The site on this acyl carrier protein from Actinomycetes posed a mixed chemical problem. Exposed nonpolar helix surface lay beside carboxylates and amides, so a binder had to cover the former without leaving the latter short of hydrogen-bond partners. The binder was a nanobody of 120 residues, numbered sequentially along its chain. All structures were computed, and every statement about binding was a prediction drawn from a modelled interface, not a measurement.

Target sequence: MPDLPSELTSILTANFDVPDAEISPGRSLNDLGIDSVATVELADLLQQQYRITIDDEELSTNNTVEQLIGLVAAKTDGT

Starting binder: QVKLQQSGGGLVQPGGSLRLSCAASESISSITVMGWYRQAPGNQRELVATISSGGNTGYADSVKGRFTISRDNAKNTVYLQMNNLEPGDTAVYYCNLLDFSPSFSYSAYWGQGTQVTVSS

In the starting model, the binder's CDR3 lay against target L4, P5, P25 and the helix running from V65 to K75. CDR1 and CDR2 met target E66 and Q67, with CDR2 also reaching N62, while the framework approached target T53, D55, E57, E58, A74 and D77. Every change was made in the binder, and each mutant was compared with the parent sequence, meaning the best design up to that point.

The first mutant combined S53I and N56R in CDR2. S53 had hydrogen-bonded to target E66, and N56 to target Q67 and the backbone of N62. The mutant showed greatly reduced predicted binding, and no reliable complex emerged. Replacing small polar side chains with bulky ones probably disrupted these bonds, although the two changes could not be judged separately.

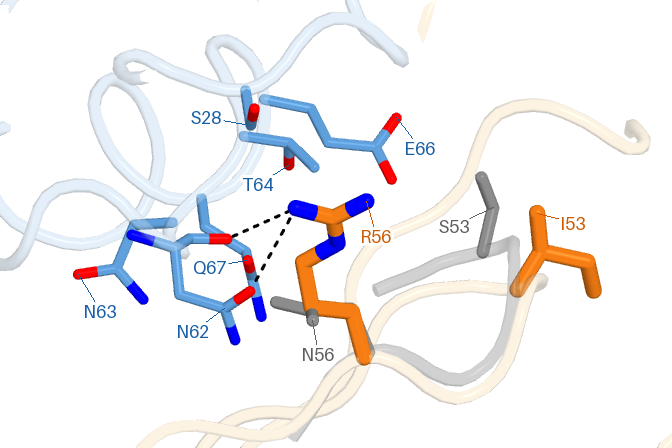
S53I and N56R near target N62, E66 and Q67, with old side chains in gray, new ones in orange and target residues in blue. The close-ups each come from a single predicted structure, whose polar contacts are dashed; some don't hold up in repeat predictions, and the text doesn't count them.

S52L replaced a CDR2 serine that rested against target Q67. For this mutant, the interface was predicted to bind far worse. The model gave no dependable placement of the binder, suggesting that leucine was too large or too nonpolar for this spot among hydrogen-bonding groups.

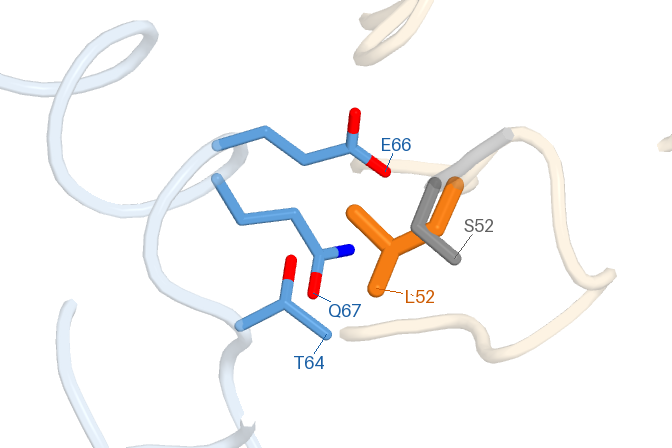
S52L laid onto the parent's pose, beside target T64, E66 and Q67.

I31K in CDR1 was paired with G58V in CDR2. I31 had only grazed target E66, and G58 had only grazed target Q67. Introduced together, the changes tightened predicted binding, and this mutant became the parent sequence. K31 made no stable contact, whereas V58 packed against target N63. Binder T50 gained a hydrogen bond to target Q67 and binder T57 a backbone bond to target N62, while binder L47 left target L71. Valine may have filled a gap and steadied the strand, but its contribution was not isolated from that of the lysine.

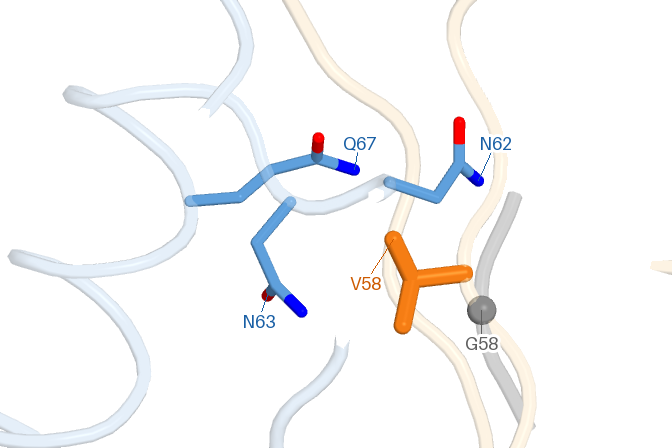
G58V with target N62, N63 and Q67.

Y106M altered a CDR3 tyrosine that spanned target L4, P5, I69 and A73. This mutant was predicted to bind less tightly than the parent sequence. Methionine retained only P5, and binder L98, F104 and Q44 lost contacts with target I69, V65 and T53, respectively. A narrow, flexible chain apparently covered this nonpolar patch less well than a flat ring.

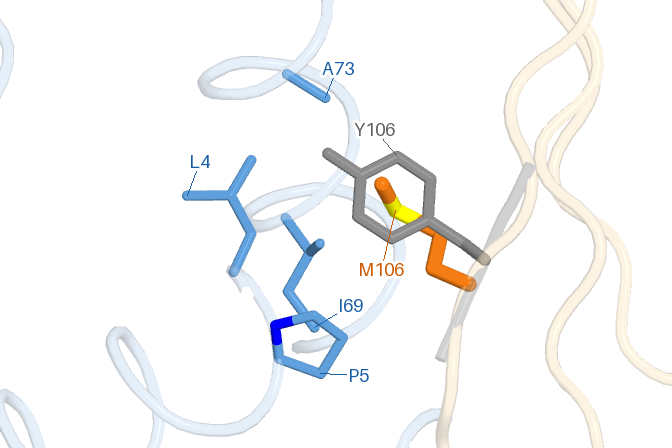
Y106M with target L4, P5, I69 and A73.

V58F enlarged the CDR2 residue lying against target N63. With this change, engagement of the target was expected to be impaired. The ring reached target E58 and L59 as well as N63, and binder L47 regained target L71, but binder T57 lost its backbone bond to target N62. The added bulk may have nudged the strand aside, trading a hydrogen bond for less useful packing.

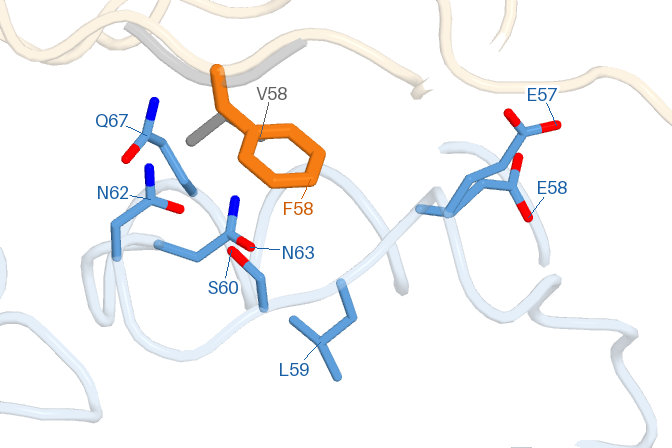
V58F with target E58, L59, N62 and N63.

V33I added a single carbon to a CDR1 side chain that sat against target E66 and Q67. The computation gave weaker binding. Isoleucine touched the same residues, and a potentially repulsive approach of binder D61 to target E57 disappeared, so the contacts did not explain the loss.

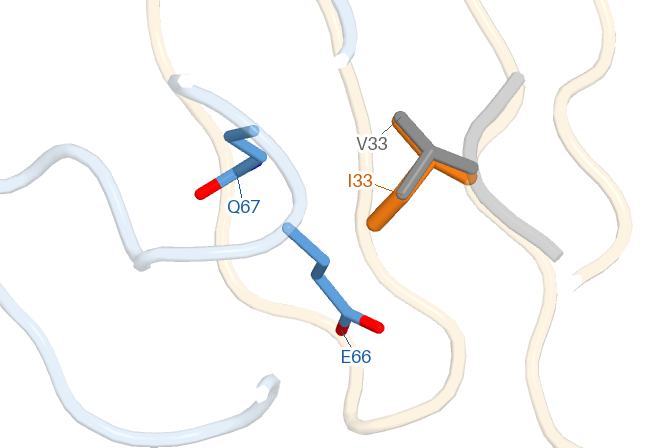
V33I with target E66 and Q67.

A108L changed a CDR3 alanine that had no persistent contact with the target. The mutant showed improved predicted binding and was carried forward as the parent sequence. Leucine packed against target A73 and D77, probably extending the nonpolar cover toward the end of the helix. Binder F104 lost target V65, and binder D61 moved away from the like charge of target E57. That relief had also accompanied V33I, making the new packing the likelier source of the gain.

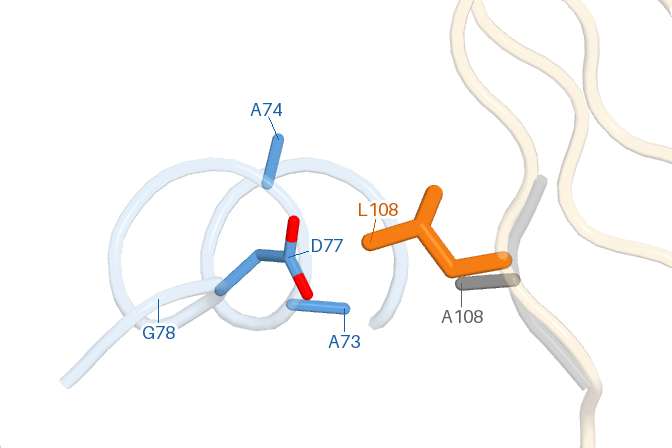
A108L with target A73, A74 and D77.

N56Y replaced the CDR2 asparagine that hydrogen-bonded to target Q67 and the N62 backbone and now also touched target T64. The resulting interface was predicted to bind far worse. Tyrosine kept the bonds involving backbone atoms and added bonding and packing with N62, but it lost T64 and the side-chain bond to Q67. Binder D61 also returned toward target E57. The compact amide seemed to provide a geometry that the long phenol could not reproduce.

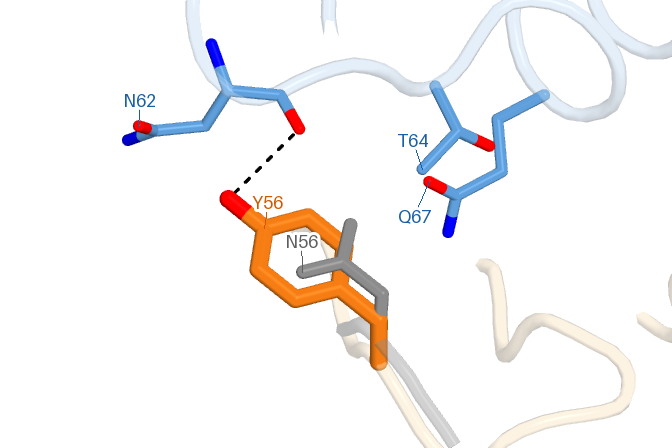
N56Y with target N62, T64 and Q67.

S53R in CDR2 was combined with L108F in CDR3. S53 had hydrogen-bonded to target E66, and L108 had lain on target A73 and D77. Built into the parent sequence, the pair greatly loosened predicted binding. Despite its opposite charge, R53 merely brushed E66, while F108 shifted onto target G70, A73 and A74. Binder S52, L98 and F104 lost target E66, G70 and I69, respectively. Either the missing serine bonds or displacement by the larger ring could have been responsible.

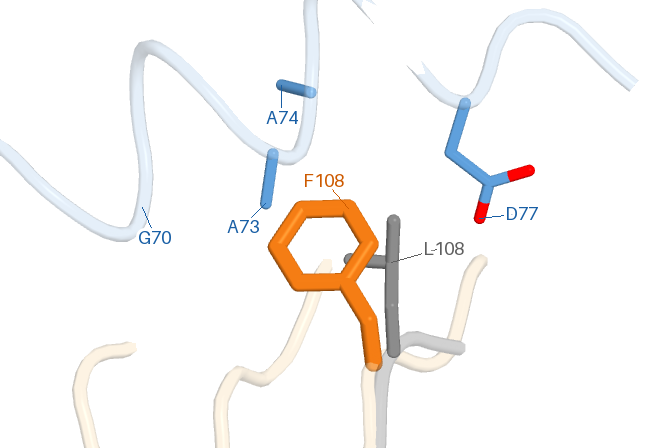
L108F with target G70, A73, A74 and D77.

T57I in CDR2 was made together with S101D in CDR3. T57 had formed a backbone bond with target N62, and S101 had no lasting contact. This mutant was predicted to bind about as tightly as the parent sequence, which was retained. I57 kept the bond and D101 stayed clear of the target, while binder Q44 and L47 gained packing against target T53 and L71. Neither substituted side chain appeared to do much at the interface.

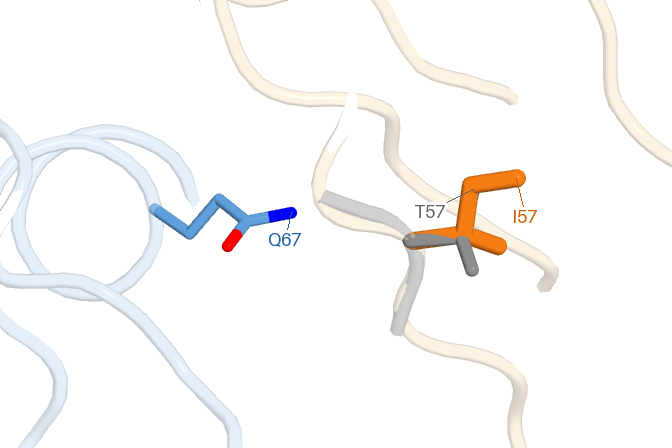
T57I with target Q67.

V33F and V58F put rings in place of the valines that touched target E66 and N63, respectively. Engagement of the target was expected to be severely impaired, and no convincing bound arrangement was found. V58F alone had been unfavorable in an earlier parent but had still yielded a complex, so crowding at position 33 plausibly added to the damage.

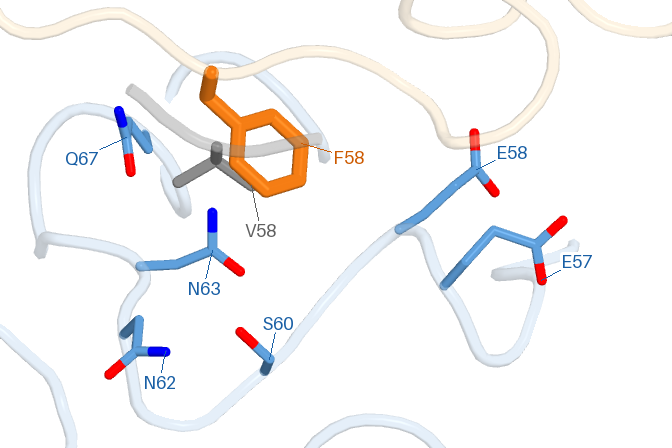
V58F with target E58, N62, N63 and Q67.

F104N and Y106N replaced two CDR3 aromatics with small amides. F104 had covered target P5, P25 and I69, and Y106 had covered target L4, P5, I69 and A73. The computed result was much weaker binding. N104 held no steady contact, N106 only skimmed target M1 and P2, and binder L98 slid from target G70 to A73. Short polar side chains were probably unable to bury this hydrophobic surface, though the loss could not be divided between them.

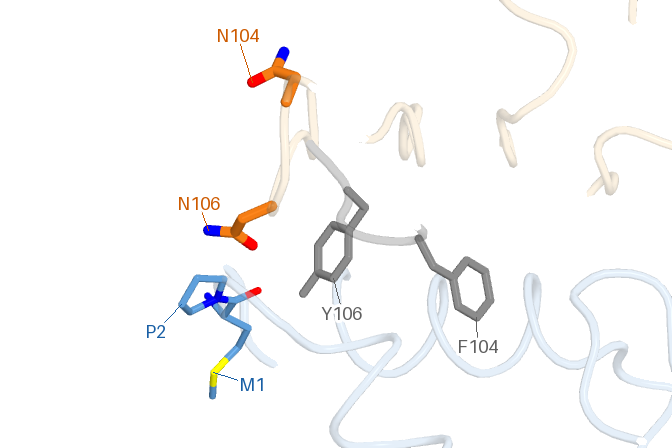
F104N and Y106N near target M1 and P2, with the old binder laid onto the new pose.

V58T and F104K altered the CDR2 valine against target N63 and the CDR3 ring over target P5, P25 and I69. The mutant showed sharply reduced predicted binding and could not be placed on the target with confidence. Threonine is close to valine in shape, so a charge on the nonpolar patch was the more likely cause, but neither change was tested alone.

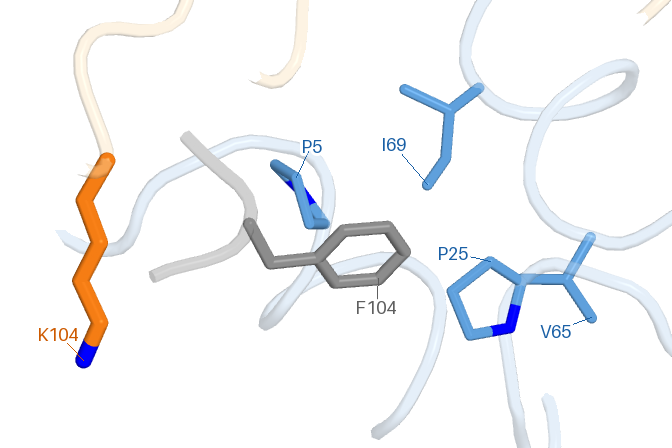
F104K laid onto the parent's pose, with target P5, P25, V65 and I69.

V33R introduced a positive charge at the CDR1 position touching target E66. For this mutant, the interface was predicted to bind far worse, and no trustworthy complex formed. A salt bridge needs room as well as opposite charges. Since even isoleucine had been unfavorable here, arginine was probably too large.

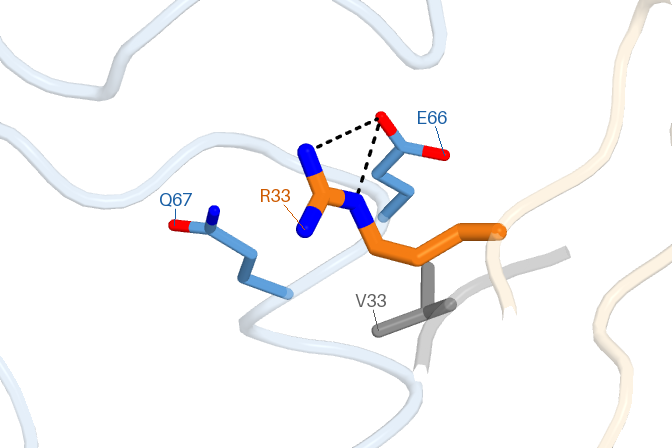
V33R with target E66 and Q67.

Y106F removed the hydroxyl from the CDR3 ring lying across target L4, P5, I69 and A73. The change preserved predicted binding, and the parent sequence was kept. Phenylalanine made the same contacts. Together with Y106M, this suggested that the ring mattered and the hydroxyl was dispensable.

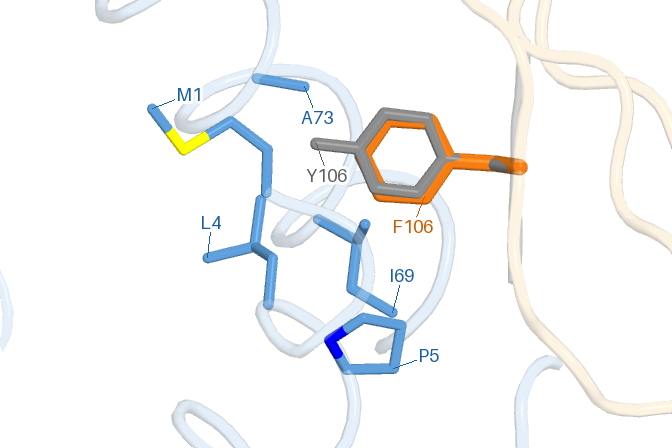
Y106F with target L4, P5, I69 and A73.

V58A shortened the CDR2 side chain against target N63, while F100M replaced a CDR3 ring resting on target E66 and I69. This mutant was predicted to bind less tightly than the parent sequence. A58 made only glancing contact with target N63 and Q67, and binder T50 exchanged its hydrogen bond to Q67 for simple packing. M100 settled on target P5, P25 and I69, as binder F104 lost the latter two. Binder L47 regained target L71, and binder D61 again neared target E57. Either a looser CDR2 or the rearranged CDR3 could have accounted for the decline.

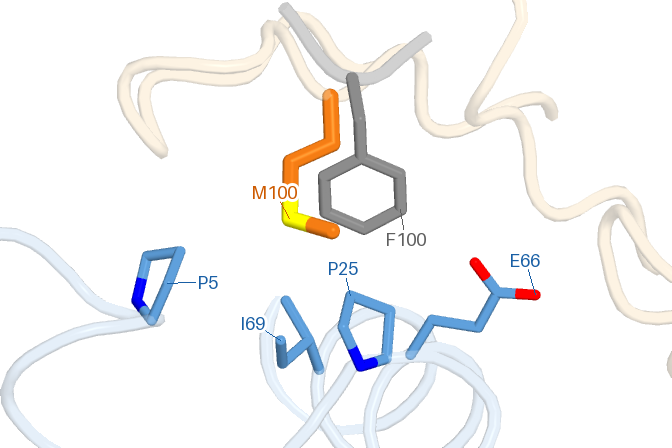
F100M with target P5, P25, E66 and I69.

F100L changed that same ring, on target E66 and I69, by itself. Engagement of the target was expected to be preserved, and the parent sequence remained in place. Leucine packed against target P5, P25 and I69, although binder Y106 lost I69. Position 100 therefore seemed to accept a nonpolar side chain without a ring.

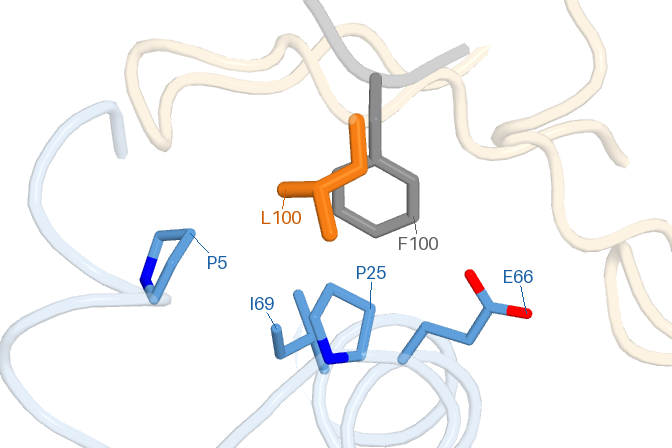
F100L with target P5, P25, E66 and I69.

V33Y enlarged the CDR1 valine at target E66, and V58G removed the CDR2 side chain at target N63. The computation gave much weaker binding, with no credible docked structure. The result was consistent with crowding at position 33 and lost packing at position 58, without distinguishing between them.

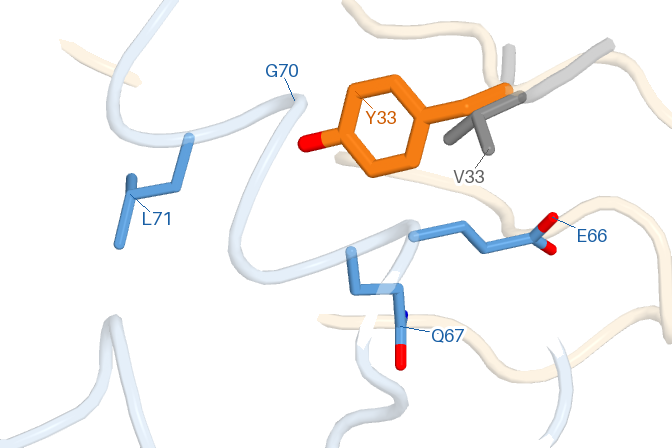
V33Y with target E66, Q67, G70 and L71.

F100R placed a charged side chain where the CDR3 ring had met target E66 and I69. The mutant showed greatly reduced predicted binding, and the model did not settle on a reliable complex. Given that leucine had been tolerated, the cost of burying a charge beside I69 probably outweighed any attraction to E66.

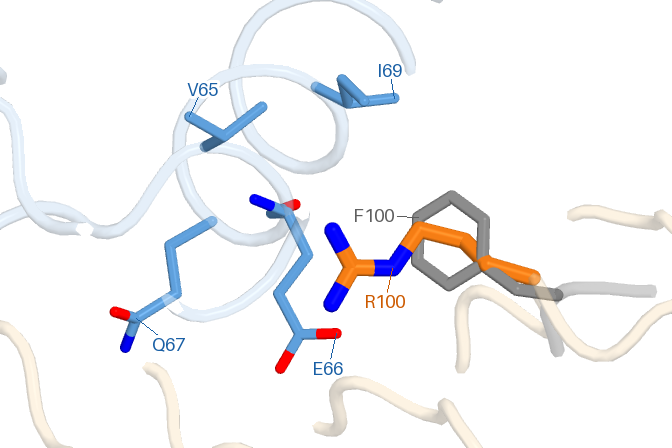
F100R laid onto the parent's pose, with target V65, E66, Q67 and I69.

The best design overall carried I31K, G58V and A108L. Its interface was modelled with confidence, and its predicted binding was far better than that of the starting binder.

Final binder: QVKLQQSGGGLVQPGGSLRLSCAASESISSKTVMGWYRQAPGNQRELVATISSGGNTVYADSVKGRFTISRDNAKNTVYLQMNNLEPGDTAVYYCNLLDFSPSFSYSLYWGQGTQVTVSS

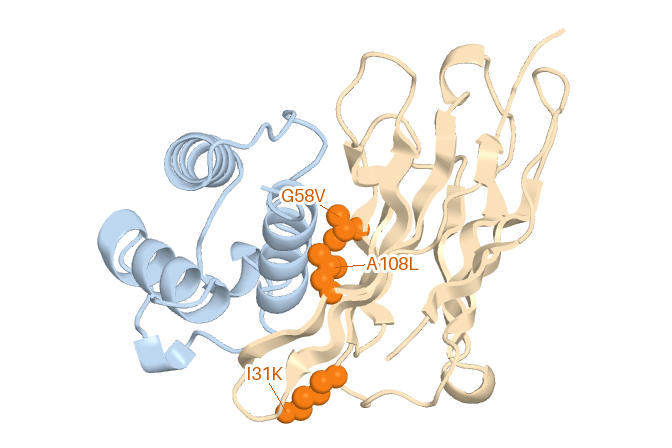
The whole final complex, with the target in pale blue, the binder in pale orange and side chains that differ from the start as orange spheres.

Taken together, the predictions favored a nonpolar CDR3 over target L4, P5, P25, I69 and A73. This meant tyrosine or phenylalanine at binder position 106, phenylalanine or leucine at 100, and leucine at 108 reaching target A73 and D77. Phenylalanine was best kept at 104, although it was only replaced alongside other changes. Around target N62, N63, E66 and Q67, the predictions favored compact residues: valine at binder positions 33 and 58, serine at 52 and 53, and asparagine at 56, with their hydrogen bonds and that of binder T50 intact. The framework contacts, including binder Y37 and W110 against target A74, were never varied.

The changes to avoid were added bulk at binder positions 33, 52, 56 and 58, and polar or charged groups on the hydrophobic patch. Although the target was acidic, every mutant that placed arginine or lysine at an established contact position was predicted to bind far worse, so the models favored close fit and well-placed hydrogen bonds over simple charge matching.